# Mutating a nanobody against a DUF6314 protein

The target is a DUF6314 domain-containing protein from Pseudonocardiaceae.

Target sequence: MQYWPVPDLAAYFGGAWRLDREIRTADGDPAGEVTGTATFTEAGGVLVYHEEGELRLGGYTGPVTRTLHYRPAGPGRAAVHFDHGGFFHDLDLRTGHWTADHPCRADFYRGEYCVTGAARWRQEWAVRGPAKDHVIVSRFTR

Starting nanobody, numbered sequentially: DVQLQESGGGLVQAGGSLRLSCAASGSIDSFFLVGWWRQAPGKEREFVARIGLMNNIRLADSVKGRFTISIDSAENTLALQMNRLKPEDTAVYYCFAVGSKLYWGQGTQVTVSS

The predicted pose of the binder on its target:
Amino acid sequence: MQYWPVPDLAAYFGGAWRLDREIRTADGDPAGEVTGTATFTEAGGVLVYHEEGELRLGGYTGPVTRTLHYRPAGPGRAAVHFDHGGFFHDLDLRTGHWTADHPCRADFYRGEYCVTGAARWRQEWAVRGPAKDHVIVSRFTR
Amino acid sequence: DVQLQESGGGLVQAGGSLRLSCAASGSIDSFFLVGWWRQAPGKEREFVARIGLMNNIRLADSVKGRFTISIDSAENTLALQMNRLKPEDTAVYYCFAVGSKLYWGQGTQVTVSS
């Protein structure tokens, strides 16, 4: 598998994407899904990520939204923050592939970005904790 | 099967506060989502608040700024702190949790007098 280098985050990500997300248990069984859209919008030198979708998880159905700020840190690089300002993870997609870590209370989140084409990329987040073990895969296409 | 049990409901004057708790038979931290719904007499159930993956919190617009949702891992409980209560907050409050399926508690009555 060869990755698609992204030396200019705004040029690659800018605009709208279809979002297809899958939530799996540690055993690999499907647990839930999100379908929706995500957009990246340049505002004030920041690339603002916003997603809107419908979550279906174990009989629960409801809307979901999320906003993240990708603050530029050089070619292909960003510091990713939550909309309330807290740091989430760093990012370097100059090779089109990146792994990142985010500790959260007693849980540990390990993320992977894979850019696989001009209009296709995904994230995978493995969540590990004393009482938690699952994987979230988010696929973006346009 | 998971069993959920709410507590902390009761009668309170408008402007007052209550704290609801939800205990789970398994670890509260093991669920993908945990939260609260409510149902007033003669009305449809209404979303109140949830905590999801990566500690993503969502509150209904009608309770933002007044209600706080949290997990107490040491007590193994989900909590709903309700401040500045209004008569329209009167309802049966249900804890819910999403794991392999959607689980509901039995409900606890909250009554806010004017």
């Amino acid at each position: 598998m060869q990755y698609w280098p992204v030396p200019d985050l705004a040029a690659y990500f800018g605009g709208a994407w279809r979002l297809d997300r899958e939530i799996r248990t540690a055993d690999g069984d499907p647990a839930g899904e999100v379908t929706g859209t995500a957009t990246f919008t340049e505002a004030g030198g920041v690339l603002v990520y916003h997603e809107e979708g419908e979550l279906r998880l174990g009989g629960y159905t409801g809307p979901v939204t999320r906003t993240l700020h990708y603050r530029p840190a050089g070619p292909g690089r960003a510091a990713v923050h939550f909309d309330h300002g807290g740091f989430f993870h760093d990012l370097d997609l100059r090779t089109g592939h990146w792994t990142a870590d985010h500790p959260c209370r007693a849980d540990f989140y390990r993320g992977e970005y894979c850019v696989t084409g001009a209009a296709r990329w995904r994230q995978e987040w493995a969540v590990r904790g004393p009482a938690k073990d699952h994987v979230i895969v988010s696929r973006f296409t346009r | 099967d998971v069993q959920l049990q709410e507590s902390g409901g009761g009668l309170v004057q408008a402007g007052g506060s209550l704290r609801l708790s939800c205990a789970a038979s398994g670890s509260i931290d093991s669920f993908f989502l945990v939260g609260w719904w409510r149902q007033a007499p003669g009305k449809e159930r209404e979303f109140v608040a949830r905590i999801g993956l990566m500690n993503n919190i969502r509150l209904a617009d009608s309770v933002k700024g007044r209600f706080t949702i949290s997990i107490d891992s040491a007590e193994n409980t989900l909590a709903l702190q309700m401040n500045r209560l209004k008569p329209e907050d009167t309802a049966v409050y249900y804890c819910f949790a999403v794991g392999s399926k959607l689980y509901w508690g039995q409900g606890t009555q909250v009554t806010v007098s004017s």

All structures and changes in binding described here are computed predictions rather than measurements.

## Met54→Gly

The binder's Met54, in CDR2, rests against target Phe88, Tyr109 and Trp125, with a backbone hydrogen bond to Tyr109. Does Met54→Gly strengthen its hold on the target?

No, predicted binding gets weaker. The variant cannot be placed reliably, but glycine probably forfeits hydrophobic packing that matters in this starting design.

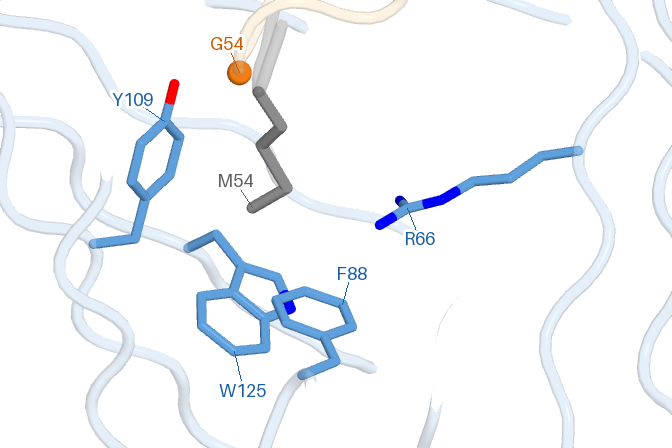
Met54→Gly laid onto the earlier pose, with the old side chain gray, the new residue orange, and target Arg66, Phe88, Tyr109 and Trp125 blue. The close-ups each come from a single predicted structure, whose polar contacts are dashed; the text counts only contacts that most of the models share.

## Leu33→Tyr/Phe96→Leu/Ser100→Ala

In the binder, CDR1's Leu33 meets target Leu55, Leu57 and Tyr60, while CDR3's Phe96 meets target Tyr60 and its Ser100 grazes target Gly58. Tighter or looser binding after Leu33→Tyr/Phe96→Leu/Ser100→Ala?

Much looser, by prediction, with no dependable structure. Tyrosine may crowd the hydrophobic patch, though any of the three mutations could contribute.

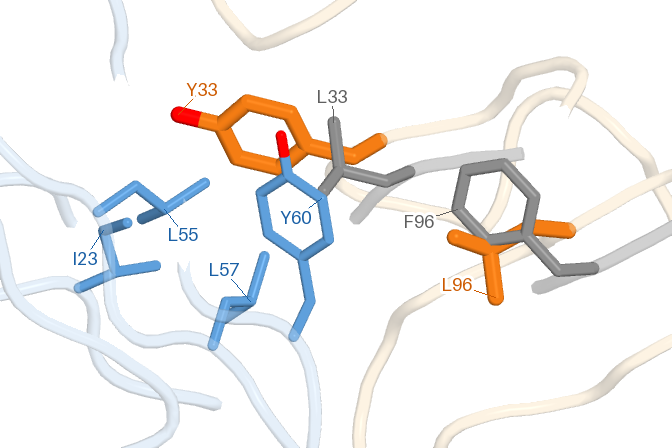
Leu33→Tyr/Phe96→Leu with target Ile23, Leu55, Leu57 and Tyr60.

## Asp29→Asn/Phe96→Val/Leu102→Phe

Binder Asp29, in CDR1, only brushes the target. Binder Phe96 and Leu102 touch target Tyr60, and Leu102 pairs backbones with target Gly58. Might Asp29→Asn/Phe96→Val/Leu102→Phe make this a weaker binder?

Yes, a weaker one is predicted. The new contacts are uncertain; resizing two neighbors of target Tyr60 may spoil the fit.

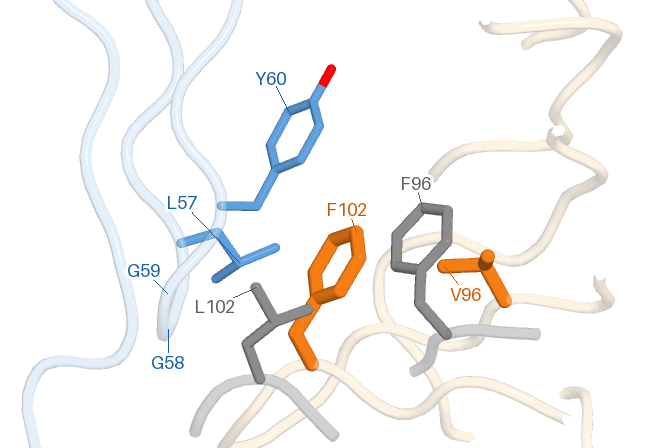
Phe96→Val/Leu102→Phe with target Leu57, Gly58, Gly59 and Tyr60.

## Leu33→His

Binder Leu33 lies against target Leu55, Leu57 and Tyr60. Does Leu33→His strengthen the hold?

No, computed binding gets far weaker. No trustworthy pose emerges, but a polar ring is probably costly to bury among these hydrophobic side chains.

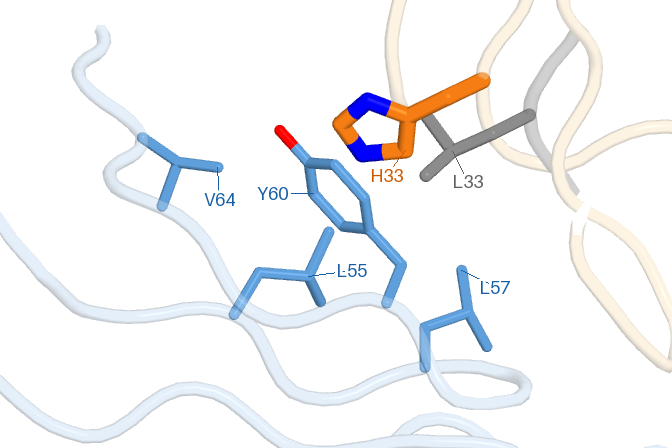
Leu33→His with target Leu55, Leu57, Tyr60 and Val64.

## Arg50→Val/Met54→Glu/Leu102→Thr

Binder Arg50, in CDR2, hydrogen-bonds to target Tyr60. Binder Met54 sits among the target's aromatic rings, and binder Leu102 contacts target Gly58 through Tyr60. Tighter or looser after Arg50→Val/Met54→Glu/Leu102→Thr?

Looser, in the prediction, and the pose is unclear. Losing the hydrogen bond or putting a charge among the rings could be responsible.

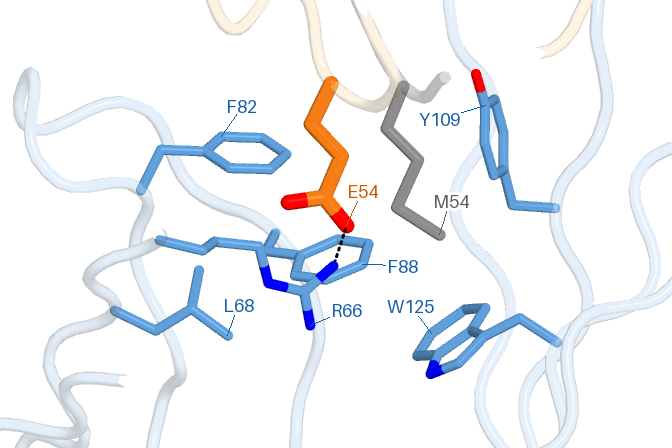
Met54→Glu with target Phe82, Phe88, Tyr109 and Trp125.

## Ser30→Asp/Phe32→Met/Phe96→Tyr

In CDR1, Ser30 touches target Ala131, and Phe32 touches target Ile23, Ala31, Leu57 and His134. Binder Phe96 meets target Tyr60. Could you tell me whether Ser30→Asp/Phe32→Met/Phe96→Tyr weakens binding?

Yes, modelled binding weakens, so the starting design remains the parent sequence, the best so far. Without a reliable structure, the cause stays open.

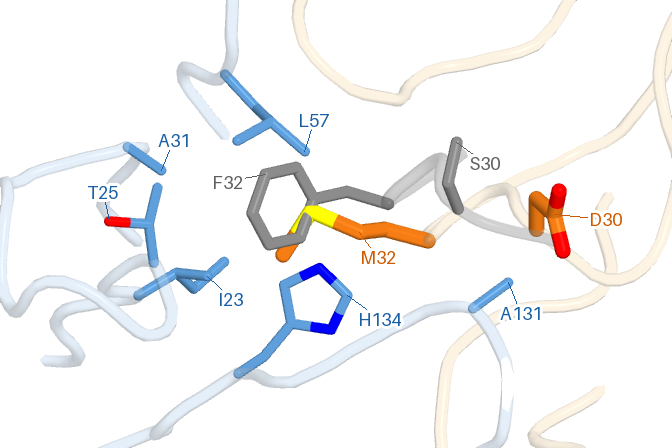
Ser30→Asp/Phe32→Met with target Ile23, Leu57, Ala131 and His134.

## Ser100→Lys

Binder Ser100 only skims target Gly58. Does Ser100→Lys strengthen the grip?

Yes, it strengthens predicted binding and enters the parent sequence. Lysine still only skims Gly58, so local contacts do not explain the gain. Elsewhere, binder Asn56 gains a hydrogen bond to target Thr65's backbone, and binder Arg58 settles against target Pro63.

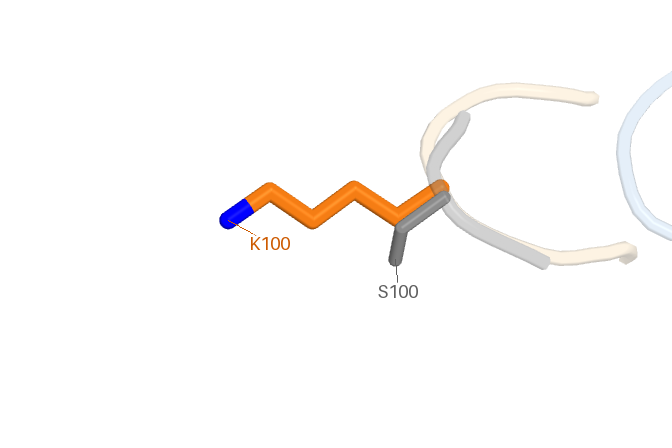
Ser100→Lys, with no target residue near enough to draw.

## Gly99→Tyr

Binder Gly99, in CDR3, hardly reaches target Gly58. Tighter or looser after Gly99→Tyr?

Tighter, as computed, and the mutation is kept. The ring lies against target Thr25, probably adding buried surface that outweighs binder Leu102's lost contact with target Gly59.

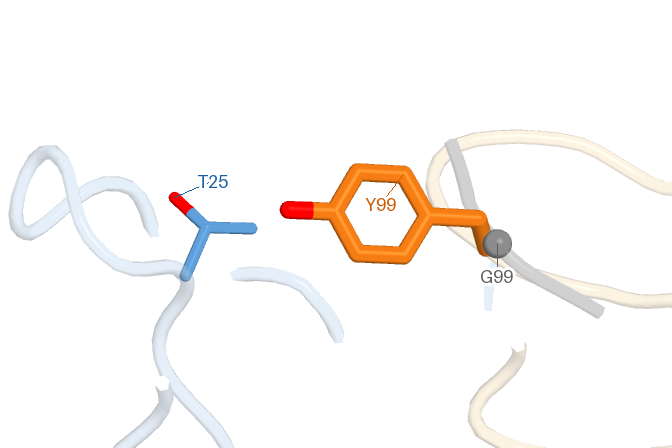
Gly99→Tyr with target Thr25.

## Asn55→Asp

Binder Asn55, in CDR2, initially hydrogen-bonds to target Arg105 but has no stable partner in the current parent sequence. Might Asn55→Asp make a weaker binder?

Not weaker, just about equivalent by prediction, and it is not kept. Aspartate forms a salt bridge with target Arg105, whose benefit may be offset by the cost of shedding water.

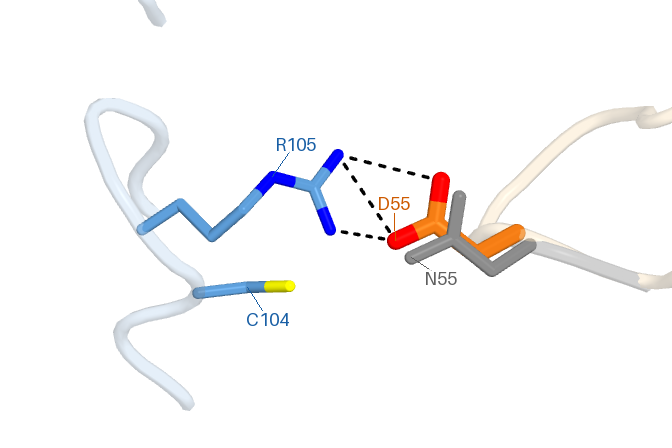
Asn55→Asp with target Cys104 and Arg105.

## Gly52→Leu

Binder Gly52, in CDR2, makes no lasting target contact. Does Gly52→Leu strengthen the hold?

Yes, modelled binding strengthens, and leucine joins the parent sequence. It meets target Leu55, plausibly filling a hydrophobic gap, although binder Leu33, Leu53 and Met54 lose contact with target Leu55, Ile23 and Phe88, respectively.

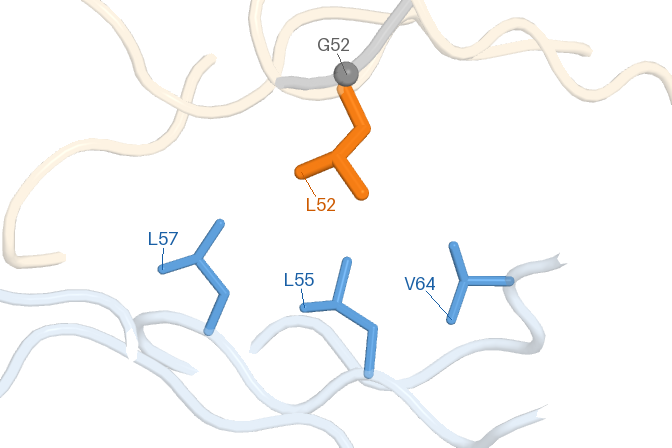
Gly52→Leu with target Leu55, Leu57 and Val64.

## Phe32→Val

Binder Phe32 now covers target Ile23, Thr25, Ala31, Leu57 and His134. Tighter or looser after Phe32→Val?

Looser, the prediction says. Valine seems too short, losing target Thr25 and Ala31, and a salt bridge from binder Lys100 to target Asp29 also disappears. New contacts from binder Asp29 and Met54 apparently do not compensate.

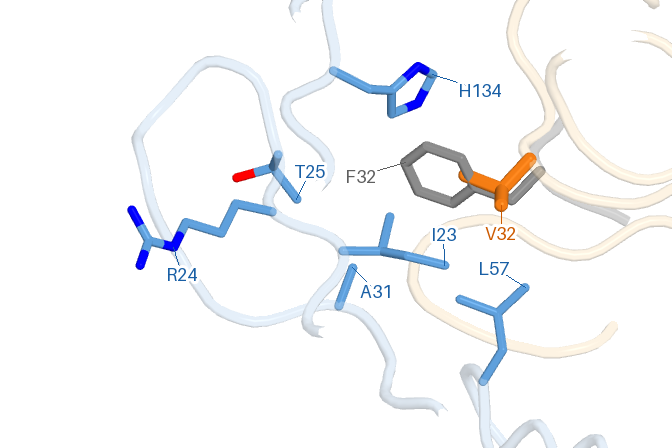
Phe32→Val with target Ile23, Thr25, Ala31, Leu57 and His134.

## Phe32→Leu/Asn55→Asp/Leu102→Gln

Binder Phe32 covers that same patch, Asn55 lacks a steady partner, and Leu102 pairs backbones with target Gly58. Would Phe32→Leu/Asn55→Asp/Leu102→Gln make a weaker binder?

Not weaker; predicted to be stronger, in fact, and all three carry forward. Leu32 retains target Ile23, Leu57 and His134, Asp55 forms a salt bridge with target Arg66, and Gln102 hydrogen-bonds to target Gly59's backbone. Binder Lys100 also gains a salt bridge with target Asp27. These polar links may explain the gain, but the step isolates no mutation.

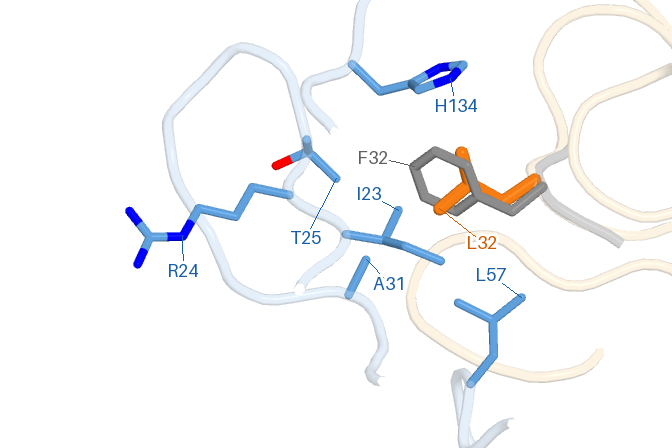
Phe32→Leu with target Ile23, Leu57 and His134.

## Phe31→Leu/Met54→Gly/Phe96→Tyr

Binder Phe31, in CDR1, has no consistent contact, Met54 now leans on target Lys132, and Phe96 on target Tyr60. Does Phe31→Leu/Met54→Gly/Phe96→Tyr strengthen the grip?

Yes, computed binding strengthens, giving a new parent sequence. Leu31 and Gly54 make no steady contact, while Tyr96 stays against target Tyr60. Binder Arg50 regains its hydrogen bond to that tyrosine, and Gln102 pairs backbones with target Gly58. Credit cannot be divided, but methionine has already left its aromatic partners, perhaps making glycine tolerable now.

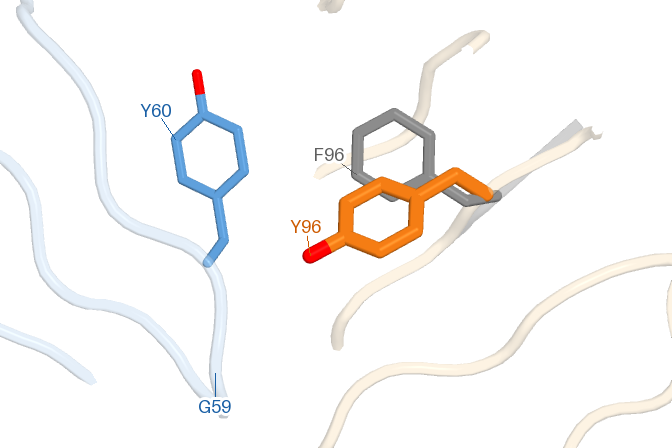
Phe96→Tyr with target Gly59 and Tyr60.

## Arg58→Phe/Tyr96→Ile/Lys101→His

Binder Arg58, in CDR2, rests on target Pro63; in CDR3, Tyr96 meets target Tyr60 and Lys101 grazes target Gly58. Tighter or looser after Arg58→Phe/Tyr96→Ile/Lys101→His?

Looser, as modelled. Each replacement keeps its partner, but binder Arg50 loses its hydrogen bond to target Tyr60, and binder Gln102 shifts toward that tyrosine. This rearrangement may be the cost.

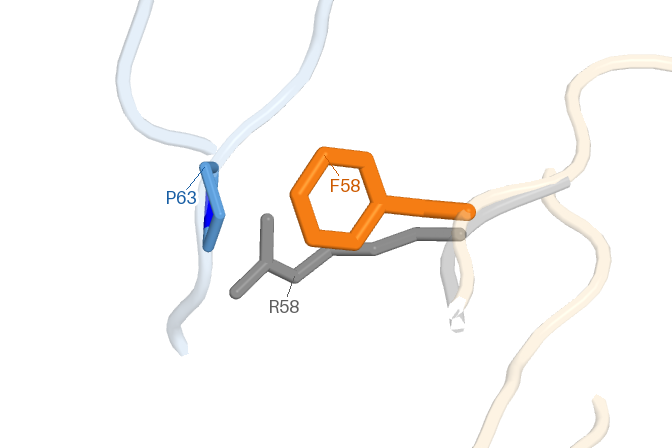
Arg58→Phe with target Pro63.

## Leu33→Phe

Binder Leu33 now touches target Leu57 and Tyr60. Can you tell me if Leu33→Phe makes a weaker binder?

Yes, weaker binding is expected. Phenylalanine also reaches target Leu55, but binder Arg50 loses target Tyr60 and binder Val98 loses target Gly58. The larger ring probably displaces its neighbors.

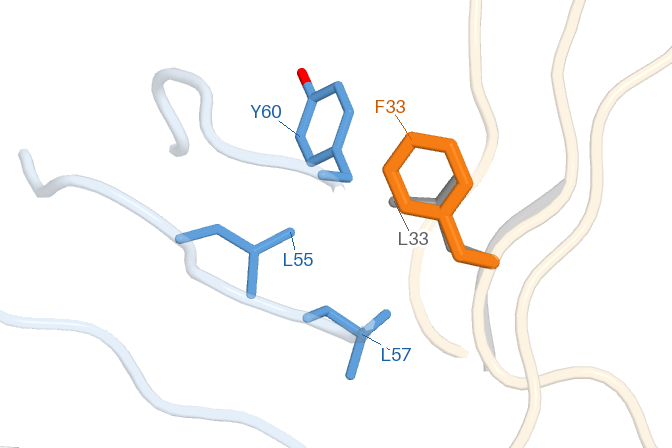
Leu33→Phe with target Leu55, Leu57 and Tyr60.

## Asp29→Ser/Tyr99→Thr/Gln102→Pro

Binder Asp29, Tyr99 and Gln102 touch target Lys132, Thr25 and Gly59, respectively, and Gln102 pairs backbones with target Gly58. Does Asp29→Ser/Tyr99→Thr/Gln102→Pro strengthen the hold?

No, predicted binding gets weaker. All three replacements make only glancing contact, and proline has no backbone NH to donate. Lost packing and the lost hydrogen bond may both contribute.

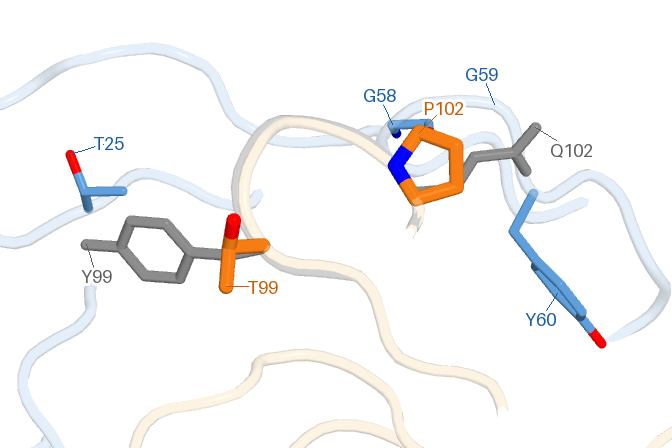
Tyr99→Thr/Gln102→Pro with target Thr25, Gly58, Gly59 and Tyr60.

## Ser30→Gly/Leu52→Phe/Tyr96→Phe

Binder Ser30, Leu52 and Tyr96 meet target Ala131, Leu55 and Tyr60, respectively. Tighter or looser after Ser30→Gly/Leu52→Phe/Tyr96→Phe?

Neither, really, in the prediction, so the parent sequence stands. Phe52 spreads across target Ile23, Leu55, Leu57 and Val64, and Phe96 keeps its partner. However, Gly30 scarcely reaches the target and binder Val98 loses target Gly58, so gains and losses may cancel.

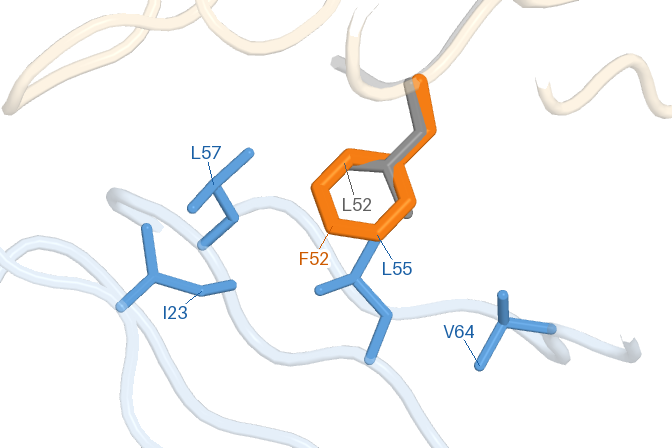
Leu52→Phe with target Ile23, Leu55, Leu57 and Val64.

## Which design comes out best?

The best is the parent sequence left by the Phe31→Leu/Met54→Gly/Phe96→Tyr step, which also carries Ser100→Lys, Gly99→Tyr, Gly52→Leu and Phe32→Leu/Asn55→Asp/Leu102→Gln. It is predicted to bind far better than the start, with a confidently modelled interface.

Final sequence: DVQLQESGGGLVQAGGSLRLSCAASGSIDSLLLVGWWRQAPGKEREFVARILLGDNIRLADSVKGRFTISIDSAENTLALQMNRLKPEDTAVYYCYAVYKKQYWGQGTQVTVSS

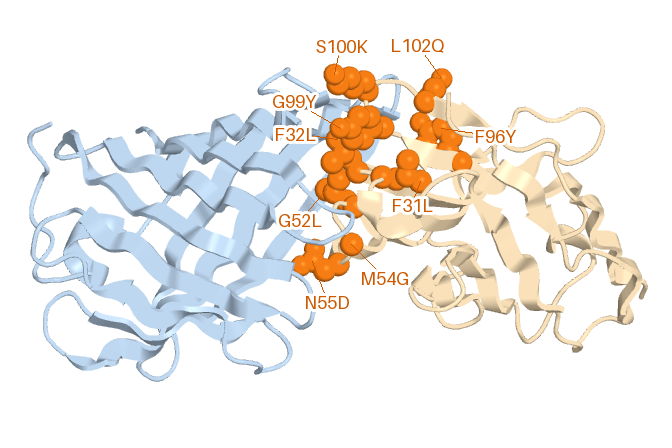
The final complex, with the target pale blue, the binder pale orange and side chains that differ from the start as orange spheres.

## What does this target want from a binder?

The predictions favor a hydrophobic center, with leucines at binder positions 32, 33, 52 and 53 covering target Ile23, Leu55, Leu57, Tyr60, His134 and Ile136. Target Tyr60 is further enclosed by binder framework residues Trp37 and Phe47, a hydrogen-bonding Arg50 and an aromatic ring at 96. Leucine at 52 and tyrosine at 99 each improve predicted binding when they alone replace glycine.

Around this center, the favored design pairs binder Lys100 with target Asp27 and Asp29, binder Asp55 with target Arg66, and the binder's backbone at 102 with target Gly58, although Asp55 alone brings no clear gain.

The predictions argue against rings at binder position 33 and valine at 32. Less certainly, since these come with other mutations, they disfavor aliphatic residues at 96 and proline at 102. An added contact seems to help only when it outweighs what it disturbs.